Engineer: The target is a maleylpyruvate isomerase family mycothiol-dependent enzyme from Actinomycetes, possibly a single domain of it.

Target sequence: MPDPMAPGAKTKYLDTSAPLTESIGELTAEQWAGQSACPGWSRADVVLHLIDTQREFFARHGMRLGPPPDAGNPAAAWRDHRGNVADLLSDPDVAGLRFEGWFGPTSVGSTLNDFYGFDMLVHGWDILAGTGADRVFSDSEMDELDAAIAGFGDQLYTDGICQGPLAAPANADRQTRILAQLGRRG

Starting minibinder: SKFKGYDIGVVMPDLAYLLNENGPSENVEEAKKIFMTGDDDALIAYLREHFPPEVVEKYRRIVSR

Modelled complex:
């Protein structure tokens, strides 16, 4: 069950996605076409992947997000997607829809934020890597990443799920250590 | 798979949906347990034996996205 002191599903989704949304607004066409931290994937590929996987999640629960994204304009596609998700989550029958999840009974809102939110945080870093801009996780974001990593456990490193872990330098800061656990050289 | 190795947050909810739709809860729980070991060959063998034939291919699509 959700922590009664925790924000609602819409607020959480918007908070988690805000740094990604801001970063996307600053990318040049060359950067969009350029390689992300995910080998073989452009920055546009990563953003369109986030959109597509979230759309598939909602579709499985009978929920509509409107027309498919325009791959030719990934910044607009993301902004439209984020707005459409926020609009869906405004309906408590959507956010609160119950089903049997991986760890037992859960809701659409909790699943989106606990699992897809993790990917939004990590891929937000993947998109900015190599652009000259820094994605610096807050303490709260690092706490969330740590909790998710602990909850996923060793399956993170199952064949083809997550690269890594990498060895972190002996005096690495917290963010560098988290990224190394996720196969990223931060 | 083009995105292989970079998404875990998607895999677990997609796999839970696939399993819950296709088998009784005891088989679902065993499949989840095997997934947690990281032994993909053991999981595929279990899915082949205890779930409808299309589940292995759907599983492969989930983990190779």
């Amino acid at each position: 069950m959700p922590d009664p002191m925790a924000p609602g599903a819409k607020t959480k989704y918007l908070d988690t996605s805000a740094p990604l949304t801001e970063s996307i607004g600053e990318l040049t066409a060359e950067q969009w076409a350029g390689q992300s931290a995910c080998p073989g994937w452009s920055r546009a590929d990563v953003v369109l992947h986030l959109i597509d996987t979230q759309r598939e999640f909602f579709a499985r629960h009978g929920m509509r997000l409107g027309p498919p994204p325009d791959a030719g304009n990934p910044a607009a596609a993301w902004r439209d997607h984020r707005g459409n998700v926020a609009d869906l989550l405004s309906d408590p029958d959507v956010a609160g829809l119950r089903f049997e999840g991986w760890f037992g009974p859960t809701s659409v809102g909790s699943t989106l934020n606990d699992f897809y939110g993790f990917d939004m945080l990590v891929h937000g870093w993947d998109i900015l890597a190599g652009t000259g801009a820094d994605r610096v996780f807050s303490d709260s974001e690092m706490d969330e990443l740590d909790a998710a990593i602990a909850g996923f456990g060793d399956q993170l490193y199952t064949d083809g799920i997550c690269q890594g872990p990498l060895a972190a330098p002996a005096n690495a800061d917290r963010q560098t250590r988290i990224l190394a656990q996720l196969g990223r050289r931060g | 798979s083009k995105f292989k190795g970079y998404d875990i947050g998607v895999v677990m909810p997609d796999l839970a949906y696939l399993l819950n739709e296709n088998g009784p809860s005891e088989n679902v729980e065993e499949a989840k347990k095997i997934f947690m070991t990281g032994d993909d060959d053991a999981l595929i063998a279990y899915l082949r034996e205890h779930f409808p034939p299309e589940v292995v291919e759907k599983y492969r699509r989930i983990v190779s996205r």

All structures and binding effects here are computed, not measured.

What does G9→K do in the binder's first helix?

Analyst: Predicted affinity falls sharply. Binder G9 hydrogen-bonds through its backbone to target D119, while the lysine variant cannot be placed reliably. A charged side chain may be hard to bury here. The starting design remains the baseline.

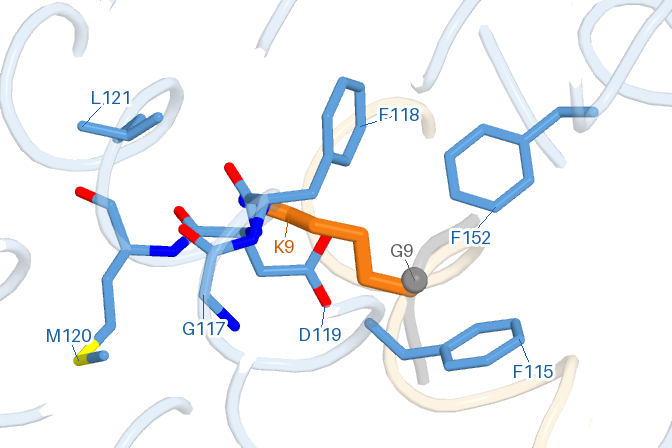
G9→K overlaid on the earlier pose near target F115, F118, D119 and F152, with the old residue gray, the new one orange and target residues blue. Here and below, any dashes link polar atoms that lie close in one sampled model; a bond that most other predictions lack is treated as absent in the text.

Engineer: What about G9→F together with M12→L, in the same helix?

Analyst: Predicted affinity rises, and this pair becomes the baseline. Binder F9 trades the backbone hydrogen bond for packing against target F115, F118, A148 and F152. Binder L12 keeps methionine's contacts with target W102 and F115 but exchanges F103 for F152, and the pose shifts. Filling a nonpolar pocket plausibly helps, though neither replacement can take sole credit.

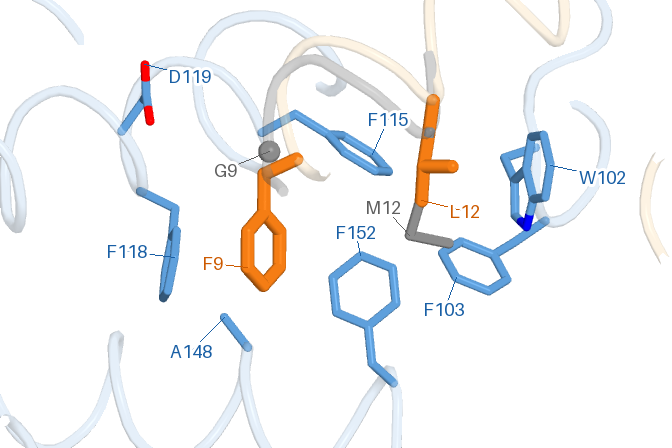
G9→F and M12→L with target W102, F103, F115, F118, A148 and F152.

Engineer: How does I8→Y fare with K32→I, in the second helix?

Analyst: The calculation strongly disfavors the pair and finds no dependable pose. Binder I8 only grazes target L156, I161 and C162, while binder K32 lies against target W102 and hydrogen-bonds to its backbone. An isoleucine side chain cannot make that bond, and tyrosine may crowd position 8.

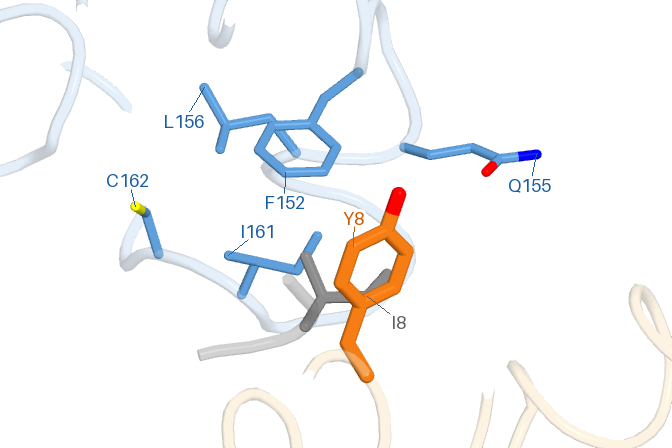
I8→Y with target L156, I161 and C162.

Engineer: And K32→R with T37→I, both in the second helix?

Analyst: Predicted affinity is much lower. Binder R32 preserves the packing and hydrogen bond at target W102. Position 37 stays peripheral, brushing target D159 and I161 instead of T158 and D159. Binder F35 loses target I161 as binder M36 gains it, but these small changes do not explain so large a drop.

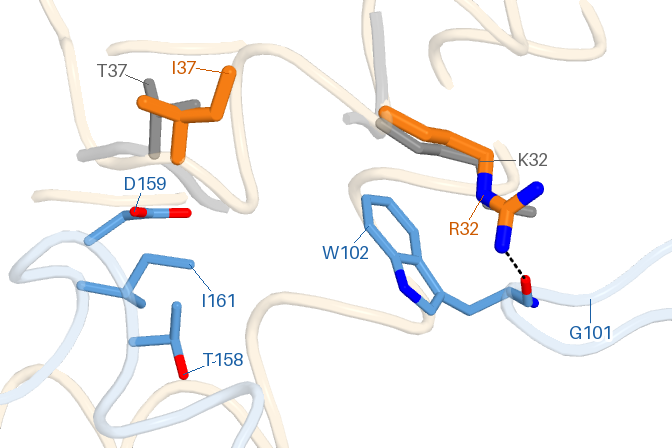
K32→R and T37→I with target W102, T158, D159 and I161.

Engineer: Back in the first helix, what comes of L12→H with A16→V?

Analyst: Predicted affinity falls steeply, and the binder's placement becomes uncertain. In the baseline, L12 sits among target W102, F115 and F152, and binder A16 rests against target G101 and W102. Histidine may be too polar for that aromatic patch, or valine too bulky for alanine's space.

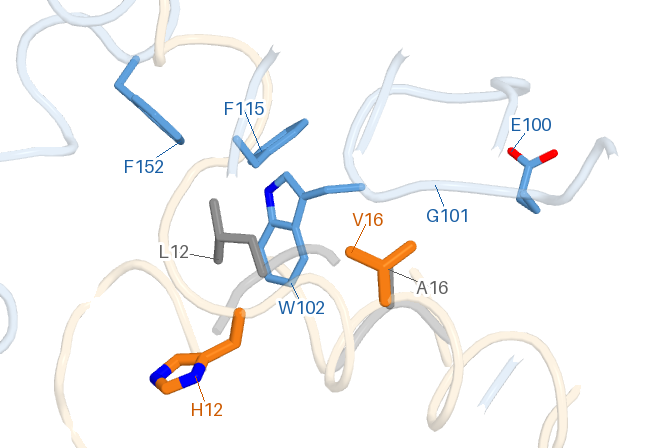
L12→H and A16→V overlaid on the earlier pose near target G101, W102, F115 and F152.

Engineer: What does L12→F do alone?

Analyst: It is strongly disfavored by the calculation. Phenylalanine meets the same target residues as leucine, but binder Y6 loses target L156 and Y157, and binder S1 loses target Q163. The rigid ring may alter how the helix sits, so being nonpolar seems insufficient here.

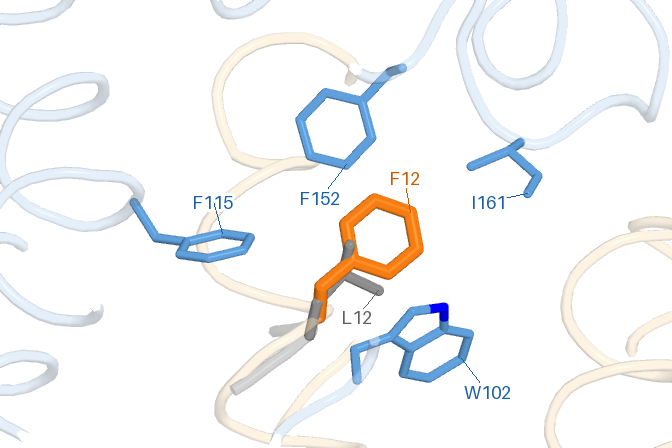
L12→F with target W102, F115 and F152.

Engineer: How about F35→A in the second helix?

Analyst: Predicted affinity is far lower. Binder F35 spans target W102 and I161, whereas alanine scarcely reaches W102. Removing the ring probably leaves that nonpolar surface poorly covered.

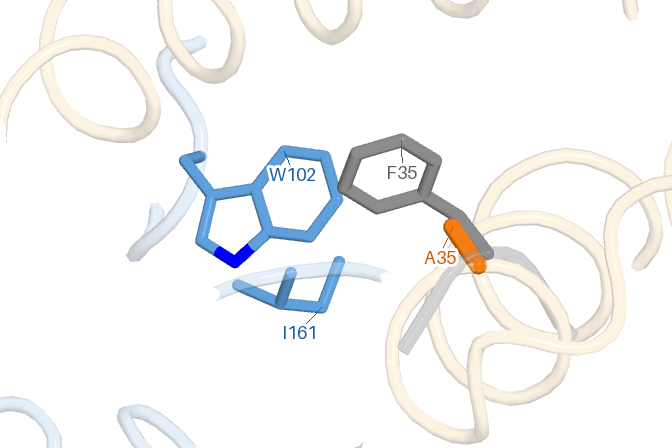
F35→A with target W102 and I161.

Engineer: This trial pairs neighboring M36→H with I62→Q in the fourth helix. What happens?

Analyst: There is a large fall in predicted affinity. Binder M36 touches target W102 and Q155, and histidine retains only Q155. Binder I62 leans on target R60, while glutamine finds no lasting partner. Either loss of packing could be responsible.

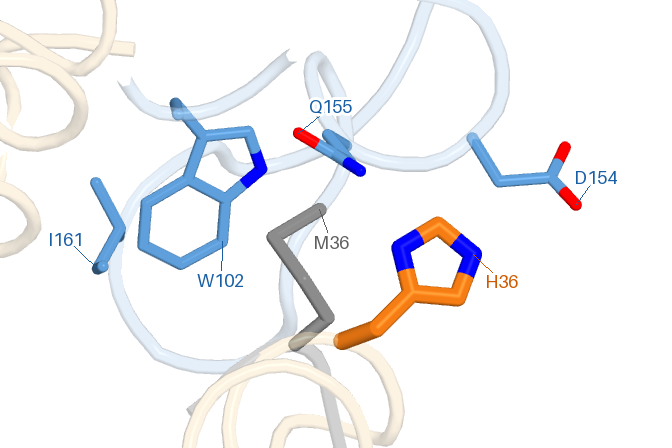
M36→H with target W102 and Q155.

Engineer: What is the result of K32→Y?

Analyst: The calculation heavily disfavors it, with no trustworthy pose. Lysine's slender chain and terminal amine let it both lie along target W102 and bond to its backbone, a geometry tyrosine probably cannot match. Unlike the earlier trials at position 32, this one isolates the replacement.

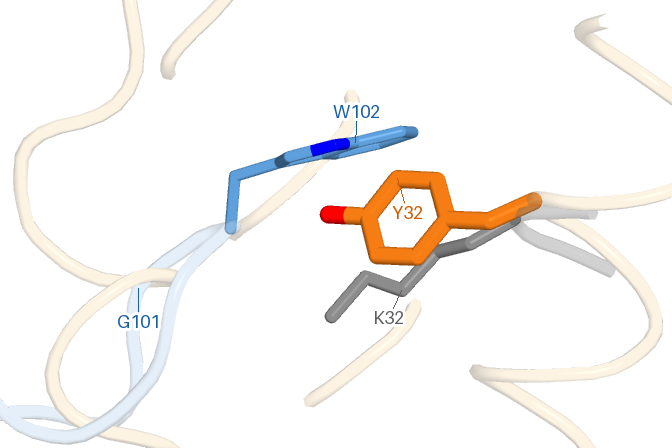
K32→Y overlaid on the earlier pose near target G101 and W102.

Engineer: And A16→F with R61→K, in the first and fourth helices?

Analyst: Predicted affinity is much lower, and the complex cannot be modelled with confidence. Binder A16 lies against target G101 and W102, where a ring may not fit. Binder R61 forms a salt bridge with target E56, and lysine keeps the charge with less reach. Crowding at 16 would also fit the valine result, but neither trial isolates it.

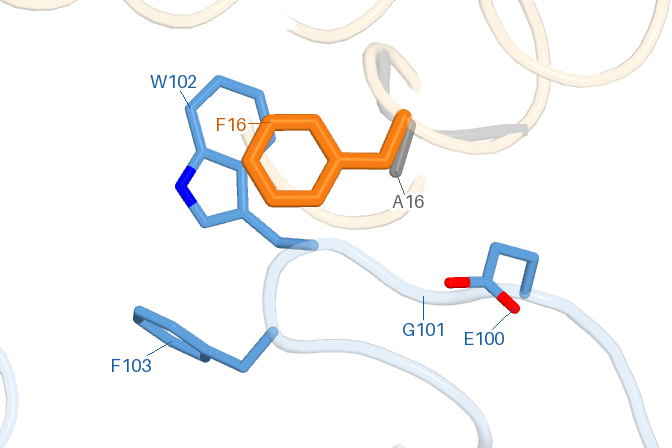
A16→F overlaid on the earlier pose near target G101 and W102.

Engineer: What does V10→Y do in the first helix?

Analyst: Predicted affinity falls. Binder V10 nestles against target T53, Y116 and D119. Tyrosine keeps T53 and Y116, adds target H49, and bonds to D119 through its own backbone. The contacts offer no clear cause, though the site may prefer a compact side chain.

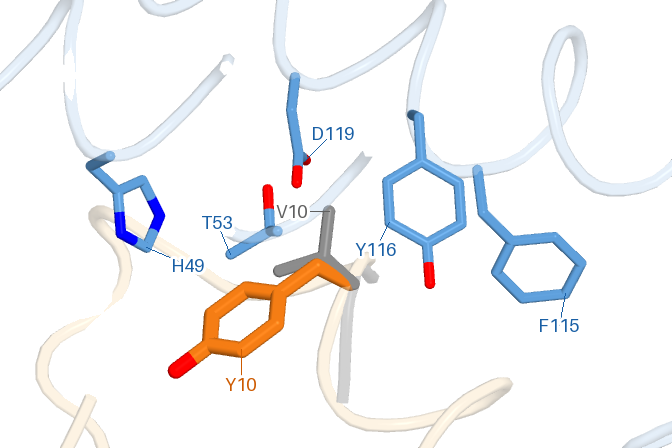
V10→Y with target H49, T53, Y116 and D119.

Engineer: What about G5→Q, early in that helix, with L12→M?

Analyst: The pair is disfavored by the calculation. Binder G5 makes a backbone hydrogen bond to target R184, which glutamine exchanges for packing against target I161 and C162. Restoring methionine at 12 adds target F103 to leucine's contacts. Binder S1, F3 and Y6 all lose contacts, suggesting a disturbed N-terminal end, though either replacement could cause that.

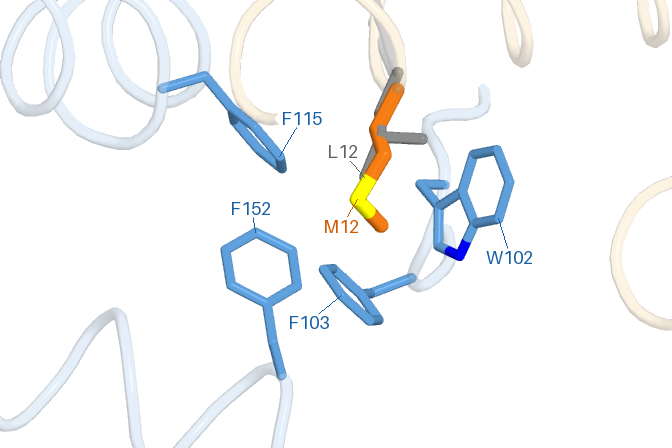
L12→M with target W102, F103, F115 and F152.

Engineer: How does D14→R in the first helix fare with K32→Y?

Analyst: Predicted affinity falls greatly, and no reliable pose emerges. Binder D14 sits near the like-charged target E56, but forms a salt bridge with target R60 and a hydrogen bond with target Y116. Arginine could repel R60. However, K32→Y alone already causes a large fall, so the effect of D14→R is unresolved.

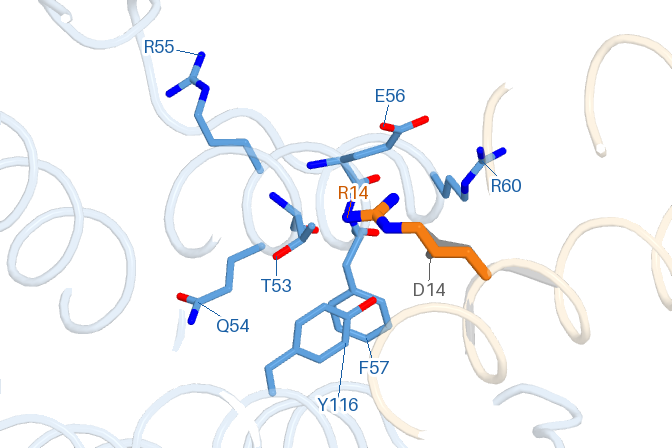
D14→R overlaid on the earlier pose near target E56, R60 and Y116.

Engineer: What happens with F9→M?

Analyst: Predicted affinity is essentially unchanged, so the baseline keeps F9. Methionine still meets target F115, F118 and F152, though not A148. Set beside the lysine result, this suggests that the pocket wants nonpolar bulk without requiring a ring.

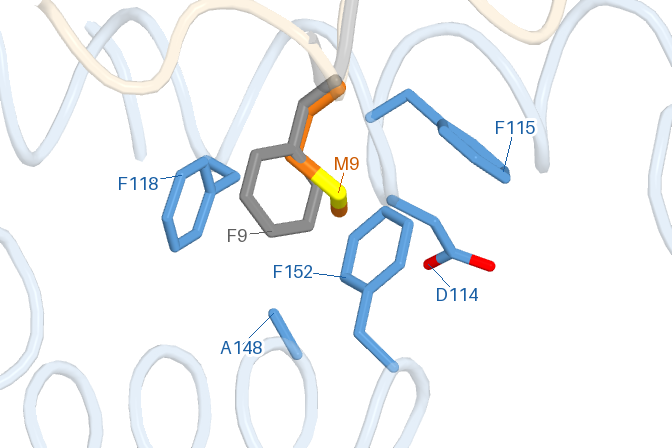
F9→M with target F115, F118, A148 and F152.

Engineer: And P13→D, also in the first helix?

Analyst: Predicted affinity is higher, and D13 joins the baseline. Proline contacts target F57, T111, F115 and Y116. Aspartate gives up T111 but adds a salt bridge to target R60 and a hydrogen bond to Y116. These polar partners probably reward a charge at the edge of the aromatic patch, and removing proline may also relax the helix. Binder S1 and Y6 lose contacts here too, so those losses alone are unlikely to explain the earlier falls.

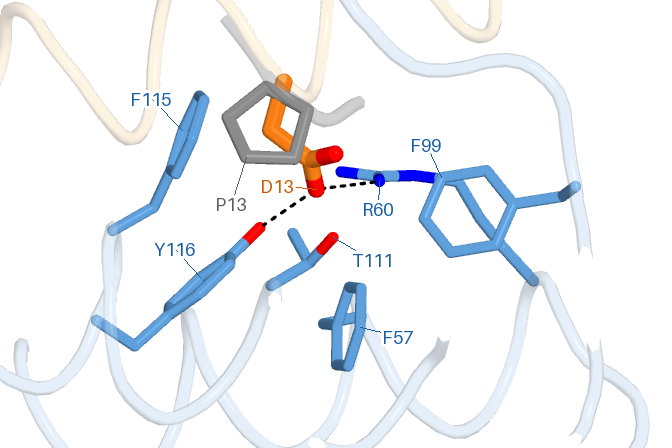
P13→D with target F57, R60, T111, F115 and Y116.

Engineer: Which design is best overall?

Analyst: The one carrying G9→F, M12→L and P13→D. Its predicted affinity is far higher than the starting design's, and its interface is modelled with confidence.

Final sequence: SKFKGYDIFVVLDDLAYLLNENGPSENVEEAKKIFMTGDDDALIAYLREHFPPEVVEKYRRIVSR

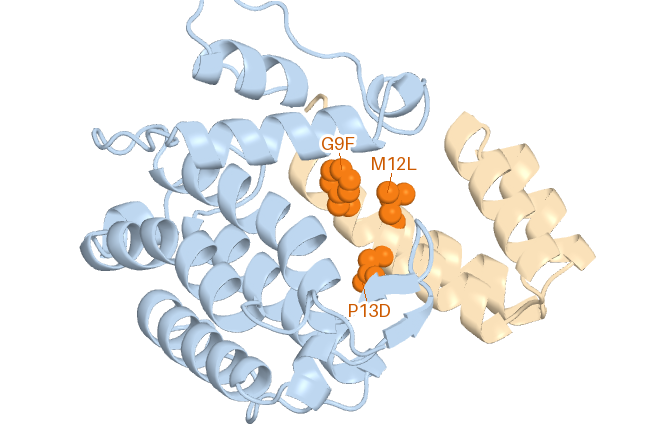
The final complex, with the target pale blue, the binder pale orange and the side chains from G9→F, M12→L and P13→D as orange spheres.

Engineer: What does this target want from a binder?

Analyst: The predictions favor a nonpolar core with polar contacts at its rim. Binder position 9 suits phenylalanine or methionine against target F115, F118 and F152, flanked by compact valine at 10 and leucine at 12. Aspartate at 13 engages target R60 and Y116, with binder D14 also pairing with R60. Around target W102, the calculation favors lysine at binder position 32 and phenylalanine at 35, and probably small A16 and nonpolar M36, although those two are changed only in paired trials.

It disfavors lysine at 9, aromatic rings at 10, 12 or 32, and trimming 35 to alanine. Fit appears to matter more than simply touching additional target residues.